The target is a DUF4936 domain-containing protein from Oxalobacteraceae: MDLYIYYRVRAQHANTLLGKLRALQLVLQAQHGVRPGLKRRPIEKDGLQTWMEIYEHLAPEAADHFLQALASAGAAAGIDTLIDGERHVERFEDVAVCA

The starting binder is a 126-residue nanobody: EVQLVESGGGLVQPGGSLRLSCAASGFDFDFYDIIHWVRRAPGKGEELVARIRLFSGRTYYADSVKGRFTISADISKNTAYLQMNSLRVEDTAVYYCARGSETITAASYRQYIEHWGQGTLVTVSS

Structure prediction before any mutation:
Amino acid sequence: MDLYIYYRVRAQHANTLLGKLRALQLVLQAQHGVRPGLKRRPIEKDGLQTWMEIYEHLAPEAADHFLQALASAGAAAGIDTLIDGERHVERFEDVAVCA
Amino acid sequence: EVQLVESGGGLVQPGGSLRLSCAASGFDFDFYDIIHWVRRAPGKGEELVARIRLFSGRTYYADSVKGRFTISADISKNTAYLQMNSLRVEDTAVYYCARGSETITAASYRQYIEHWGQGTLVTVSS
Repeated sequence: MDLYIYYRVRAQHANTLLGKLRALQLVLQAQHGVRPGLKRRPIEKDGLQTWMEIYEHLAPEAADHFLQALASAGAAAGIDTLIDGERHVERFEDVAVCA
Repeated sequence: EVQLVESGGGLVQPGGSLRLSCAASGFDFDFYDIIHWVRRAPGKGEELVARIRLFSGRTYYADSVKGRFTISADISKNTAYLQMNSLRVEDTAVYYCARGSETITAASYRQYIEHWGQGTLVTVSS
């Protein structure tokens, strides 16, 4: 299972947030065995960027526990103050190999 | 007033088609919204019929409607749609649209429905 976490970031906060997210994602990788990623949309509007955190290779039953850990780690790292609004979650499941 | 308004319900023969609309009023749909269509048939519980996530465009359909119904949305018009084709008598129900969210805020993870529409009746009868 993969988790996509998306939100808006004011351009002035982008560099600070990037540093914090890179550090946070290394810790989460070590603790939970996820493969982290970070992307943003190439189009910026009104000084707002759309960012997406990616966390791959979760067991489906671990997803809720991981999301709570992600929320707690983000709050502890102070990333909530750098993000415009809430972080939105979307879950992706692997396509079955056999029918 | 903040509300969702469904329209497009009515009486139709089996095999026919209808297009339901769900218009947002008093607020705008945004890139992160999740739109649901839920139906309630007489004497039955609620069934999630279809869902669309506006960010990815990903959809879900109940097995009972796959291949016959299509959910879509047009953010610029603040409207979501349910195209219903090859209608059957068992599709008779009140159809509701609902706006939901799945978010992390502060140190908490949440799933919730913010708004429900009043519903529109679809009757499939020969």

The site spans the target's strands and an adjoining helical surface. The binder's CDR1 sits over target Tyr6 to Arg8, while CDR2 gathers around target Glu90 and reaches Tyr6 and Met52. CDR3 pairs its backbone with target Arg87 and Val89, and sets its own Ile104 among target Ile5, Leu67, Leu70 and Ala71. Numbering is sequential along each chain and follows no antibody scheme.

Every statement about binding comes from a computed assessment of a predicted structure, with nothing measured. Each design applies its swaps to the incumbent, the best binder so far.

With F55L+E102G, the binder is predicted to hold the target more loosely than the starting nanobody does. Binder Phe55 rests on target Tyr6 and Met52, and binder Glu102 pairs with the target's Val89 backbone and forms a salt bridge to Arg91. The variant has no reliable placement, so a lost aromatic face and a floppier CDR3 are only possible causes.

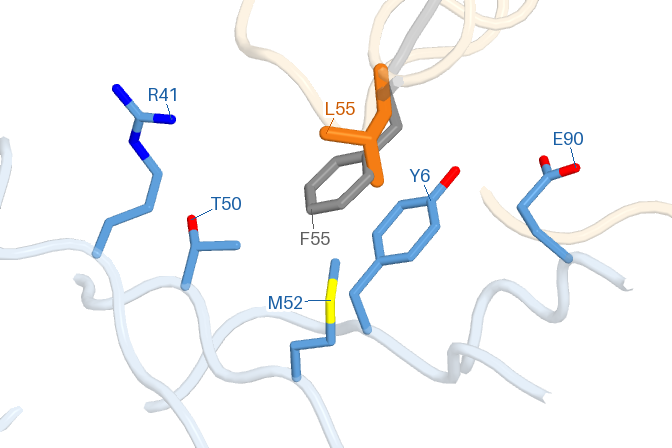
F55L near target Tyr6 and Met52, with the old side chain gray, the new one orange and target residues blue. Only one of the repeated predictions is pictured each time, with dashes for its possible hydrogen bonds; a bond that most other predictions lack is treated as absent in the text.

Bearing R53Y+E102N+A106G+S108V, the binder is expected to bind more strongly, and it becomes the incumbent. Tyr53 lies against target Glu90 as the arginine did. Asn102 keeps the backbone pairing with target Val89 but gives up the Arg91 salt bridge, which is evidently dispensable here. Binder Gly106 and Val108 only graze the helical surface, while binder Thr105 gains a hydrogen bond to target Glu86. No single swap can take the credit.

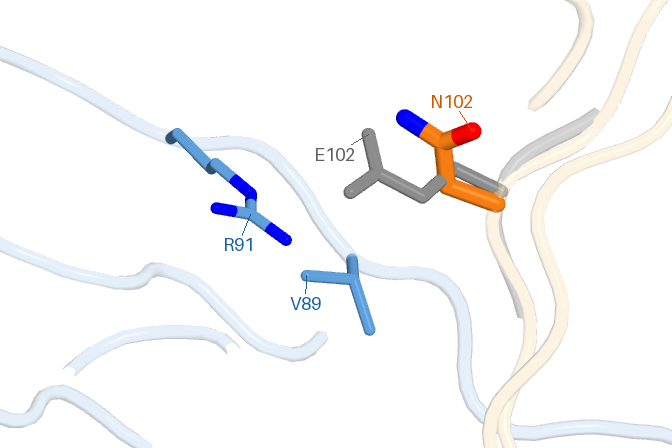
E102N beside target Val89 and Arg91.

Y32F makes the modelled binding better, and the swap is carried forward. In the incumbent, Tyr32 packs only against target His88; phenylalanine also reaches Tyr6, Tyr7, Arg8 and Thr50, while binder Phe31 eases off Arg8. Removing the hydroxyl probably lets the ring settle where a polar group would be costly to bury.

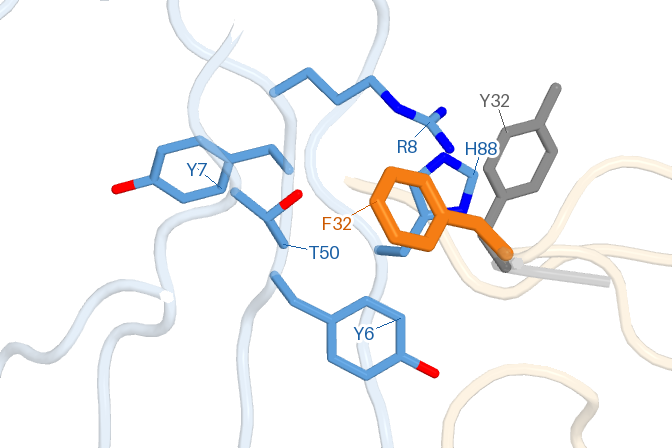
Y32F among target Tyr6, Tyr7, Arg8, Thr50 and His88.

According to the prediction, S56K+Y112N binds far worse than the incumbent. Both swaps replace hydrogen-bond partners of target acids: binder Ser56 serves Glu90, and binder Tyr112 serves Glu86. Lysine has a suitable charge but may be too long for the serine's place, though there is no trustworthy complex to check.

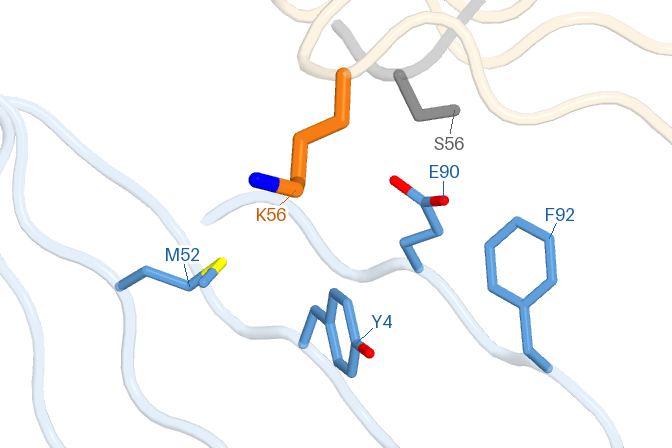
S56K near target Met52, Glu90 and Phe92.

As for T103Y+V108M, the computed grip is looser. Tyr103 lies on target Glu86 and His88 just as threonine does, and Met108 merely brushes target Ala71, so the extra bulk finds no new partners. Binder Tyr112 also loses its bond to Glu86, perhaps because the loop adjusts to the larger side chains.

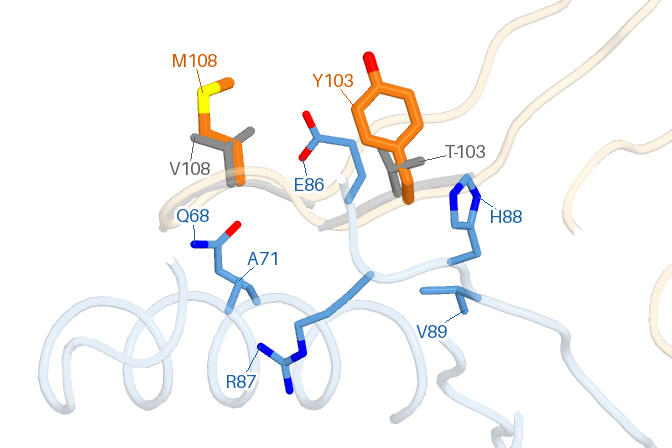
T103Y+V108M with target Gln68, Ala71, Glu86 and His88.

Carrying T103N+G106W, the binder is predicted to bind far less strongly, and it finds no convincing position on the target. In the incumbent, Thr103 touches target Glu86 and His88, and the Gly106 backbone now hydrogen-bonds to target Asp80. Tryptophan may not fit so close an approach, and asparagine may pack less well than a branched side chain.

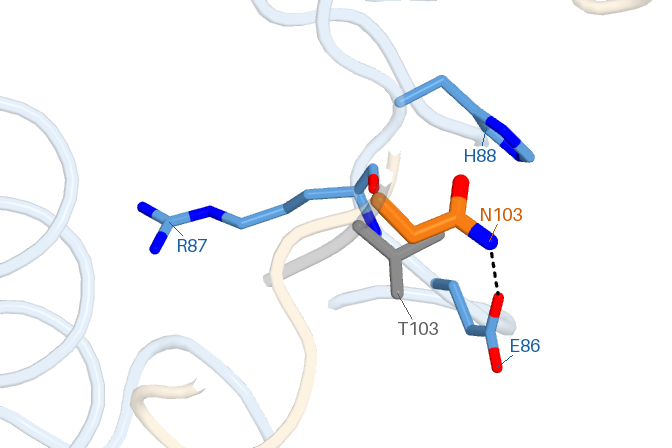
T103N beside target Glu86, Arg87 and His88.

Y53R+S56T+N102E+V108R makes the expected binding far worse. It restores the starting residues facing target Glu90 and Val89, adds a methyl beside the hydroxyl that bonds to Glu90, and puts a charge near the helix. Undoing part of an earlier gain may contribute, but the complex is too uncertain to divide the blame.

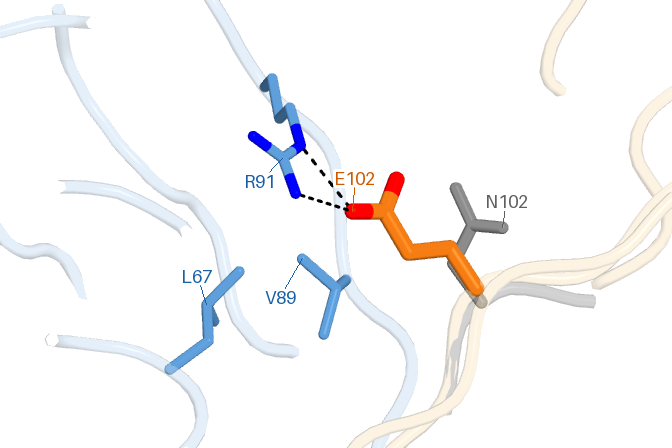
N102E near target Leu67, Val89 and Arg91.

The prediction has Y53N+R58K binding far worse than the incumbent, with no dependable pose. Binder Tyr53 covers target Glu90, while binder Arg58 forms a salt bridge to that acid, bonds to the target's Arg91 backbone and lies on Phe92. Keeping a positive charge at 58 is not enough here; the missing ring, the missing guanidinium or both could be responsible.

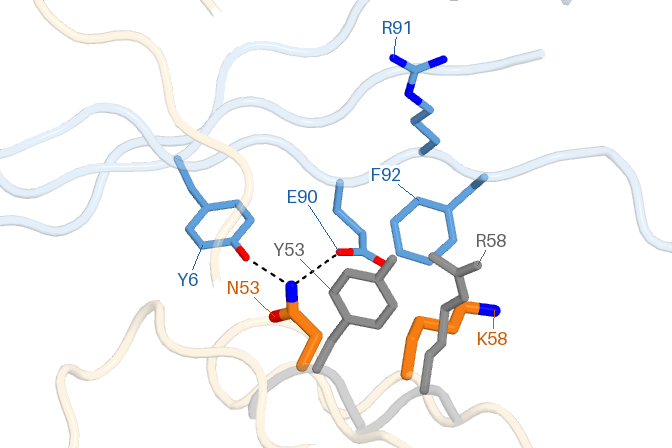
Y53N+R58K around target Glu90, Arg91 and Phe92.

For R58N+A107G, the modelled hold is tighter, and this design takes over as incumbent. Asn58 trades the salt bridge with target Glu90 for a hydrogen bond and stays on Phe92, letting go of the Arg91 backbone. Where binder Ala107 only skimmed the helix, Gly107 makes a backbone hydrogen bond to target Gln68. Binder Thr105 shifts from bonding to packing on target Glu86. Whichever swap drives the gain, position 58 can do without a charge.

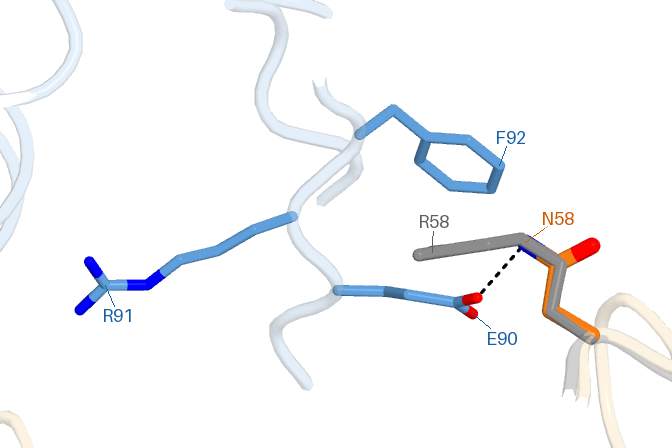
R58N beside target Glu90, Arg91 and Phe92.

With Y53K+F55Y in place, the binder is computed to bind far less strongly and cannot be placed with confidence. Lysine removes the ring lying on target Glu90, while Tyr55 adds a hydroxyl to the ring that meets target Tyr6 and Met52. That greasy patch may dislike a polar tip, and offering Glu90 a countercharge does not rescue the pair.

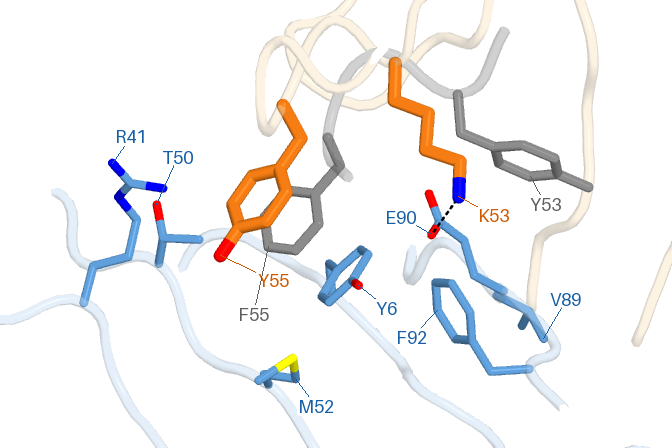
Y53K+F55Y with target Tyr6, Met52 and Glu90.

G107A+V108R leaves predicted binding about the same, so the incumbent stays. Ala107 keeps the backbone bond to target Gln68, Arg108 scarcely meets the helix, and binder Thr105 returns to hydrogen-bonding target Glu86. The Gln68 bond therefore needs no glycine, and position 108 looks exposed enough to accept a long, charged side chain.

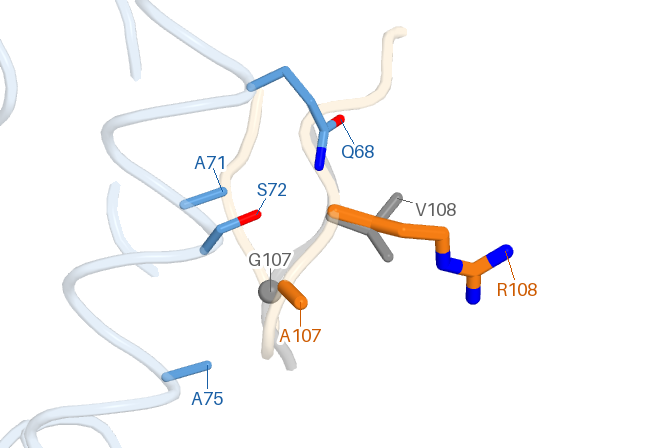
G107A+V108R along target Gln68, Ala71, Ser72 and Ala75.

By the prediction, F32Q+Y112N binds far worse than the incumbent. Gln32 retains target His88 but loses Tyr6, Tyr7, Arg8 and Thr50, and Asn112 no longer reaches target Glu86. New packing by binder Phe31 on target Tyr6 and binder Ser56 on target Phe92 does not compensate. Given the Y32F result, I suspect the lost ring at 32, although Y112N has now appeared in two heavy losses.

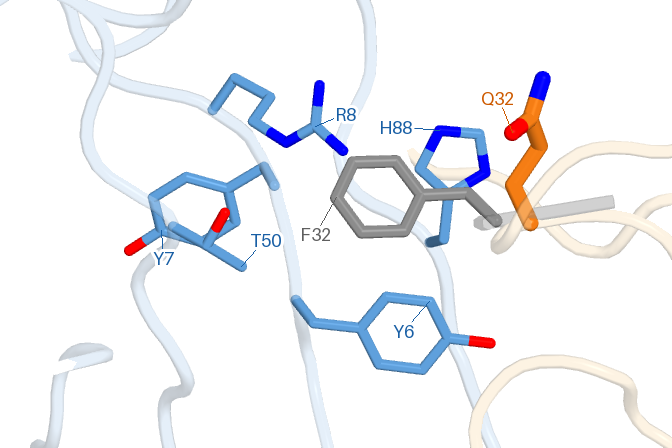
F32Q among target Tyr6, Arg8, Thr50 and His88.

In the case of Y53Q+N102F, the expected hold is far looser, and no credible complex emerges. Glutamine takes away the aromatic cover on target Glu90, and phenylalanine brings bulk to the spot where the binder's backbone pairs with target Val89. Either could unsettle the binder's seat on this strand.

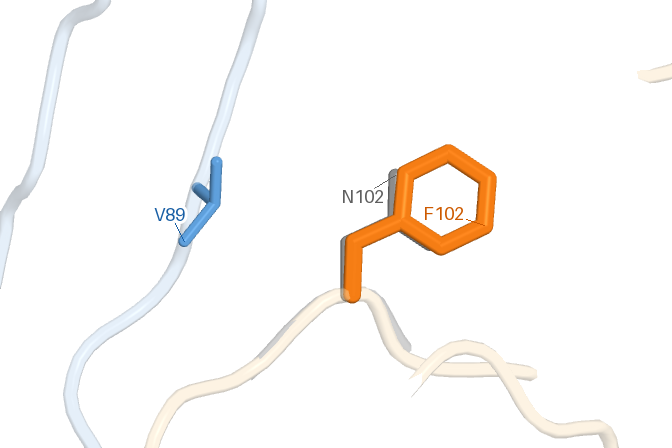
N102F beside target Val89.

Bearing D30Q+F55V+S56Y+N102A, the binder is modelled as binding far less strongly. The swaps remove the charge that pairs with target Arg8, shrink the side chain on Tyr6 and Met52, enlarge the small partner of Glu90 and trim the residue against Val89. With so much changed and no settled pose, their effects cannot be separated.

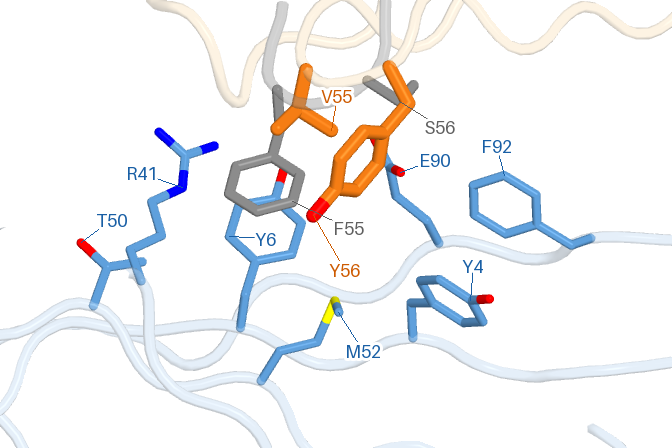
F55V+S56Y near target Tyr6, Met52, Glu90 and Phe92.

T103V makes essentially no difference to computed binding and is not adopted. Valine has threonine's branched shape and packs on the same target residues, Glu86 and His88, suggesting that shape matters more than the hydroxyl. The bonds from binder Gly106 to target Asp80 and binder Tyr112 to target Glu86 disappear at no evident net cost.

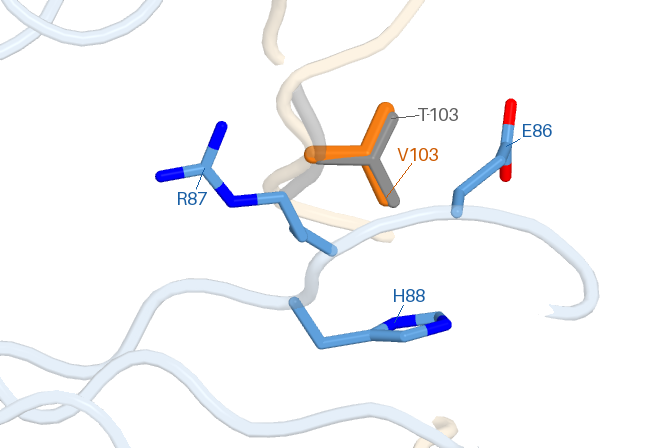
T103V against target Glu86, Arg87 and His88.

The prediction puts D30E+F32Y+N102D+G106K below the incumbent in binding. Glu30 keeps its charge yet loses the salt bridge to target Arg8, and Tyr32 touches only target Tyr6 and His88, consistent with an unwelcome hydroxyl. Asp102 preserves the pairing with target Val89, but Lys106 loses the backbone bond to target Asp80. Fresh contacts from binder Phe31 to target Tyr7 and binder Tyr109 to target Gln68 do not make up the difference.

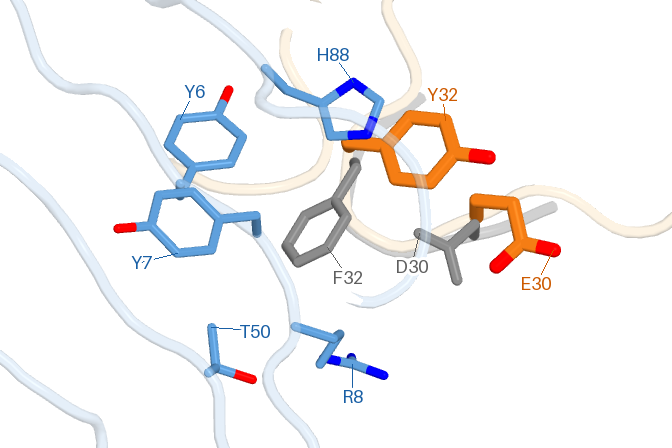
D30E+F32Y with target Tyr6, Arg8 and His88.

With F31E+T103V, the binder is predicted to hold the target more tightly, and it becomes the incumbent. Binder Phe31 hardly engages target Arg8, whereas Glu31 forms salt bridges with both Arg8 and Arg41. Val103 packs as it did alone, with the same bonds lost, while binder Asn102 adds a hydrogen bond to the target's Val89 backbone and the binder's Tyr109 backbone bonds to target Gln68. Since T103V alone was neutral on the same incumbent, the gain most likely comes from F31E, possibly helped by the pairing.

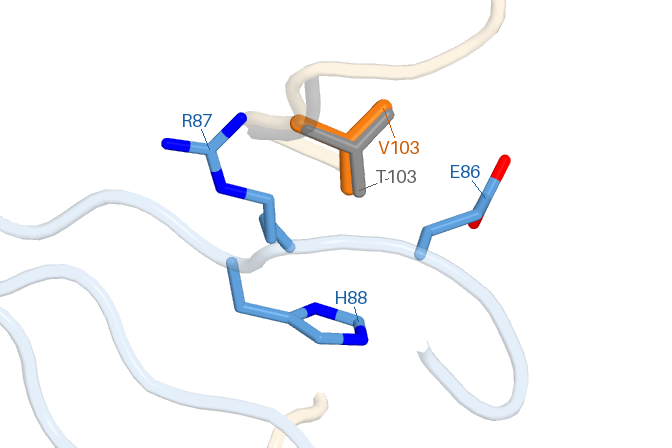
T103V beside target Glu86 and His88.

That design is the best overall and is predicted to bind far better than the start, with a confidently modelled interface. It carries F31E+Y32F+R53Y+R58N+E102N+T103V+A106G+A107G+S108V: EVQLVESGGGLVQPGGSLRLSCAASGFDFDEFDIIHWVRRAPGKGEELVARIYLFSGNTYYADSVKGRFTISADISKNTAYLQMNSLRVEDTAVYYCARGSNVITGGVYRQYIEHWGQGTLVTVSS

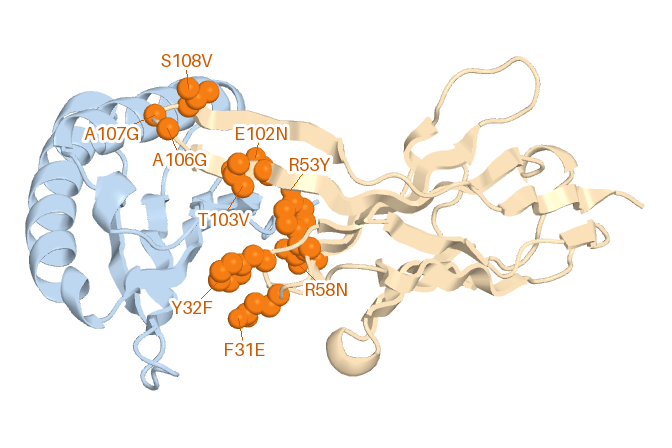
The final complex, with the target pale blue, the binder pale orange and side chains that differ from the start as orange spheres.

In CDR1, the predictions favor acids facing the target's arginines, with binder Asp30 on Arg8 and Glu31 on both Arg8 and Arg41. Next to them they favor phenylalanine at 32, spanning target Tyr6 to His88, the one gain shown by a lone swap. In CDR2 they favor Tyr53 against target Glu90, the small neutral donors Ser56 and Asn58 bonding to it, and Phe55 on target Tyr6, though these preferences all come from combined swaps.

In CDR3 they favor backbone pairing with target Val89 and Arg87 through binder Asn102 and Ile104, with a small branched residue between them. Binder Ile104 and Tyr109 supply hydrophobic packing against the helix but were never varied; position 107 accepts glycine or alanine, and 108 appears permissive. The changes to avoid, judging by the designs that lose predicted binding, are polar groups at 32, loss of the rings at 53 and 55, and bulky side chains at 56, 102, 103 or 106. Nor does target Glu90 simply call for a positive charge: the best predicted binder surrounds it with neutral residues.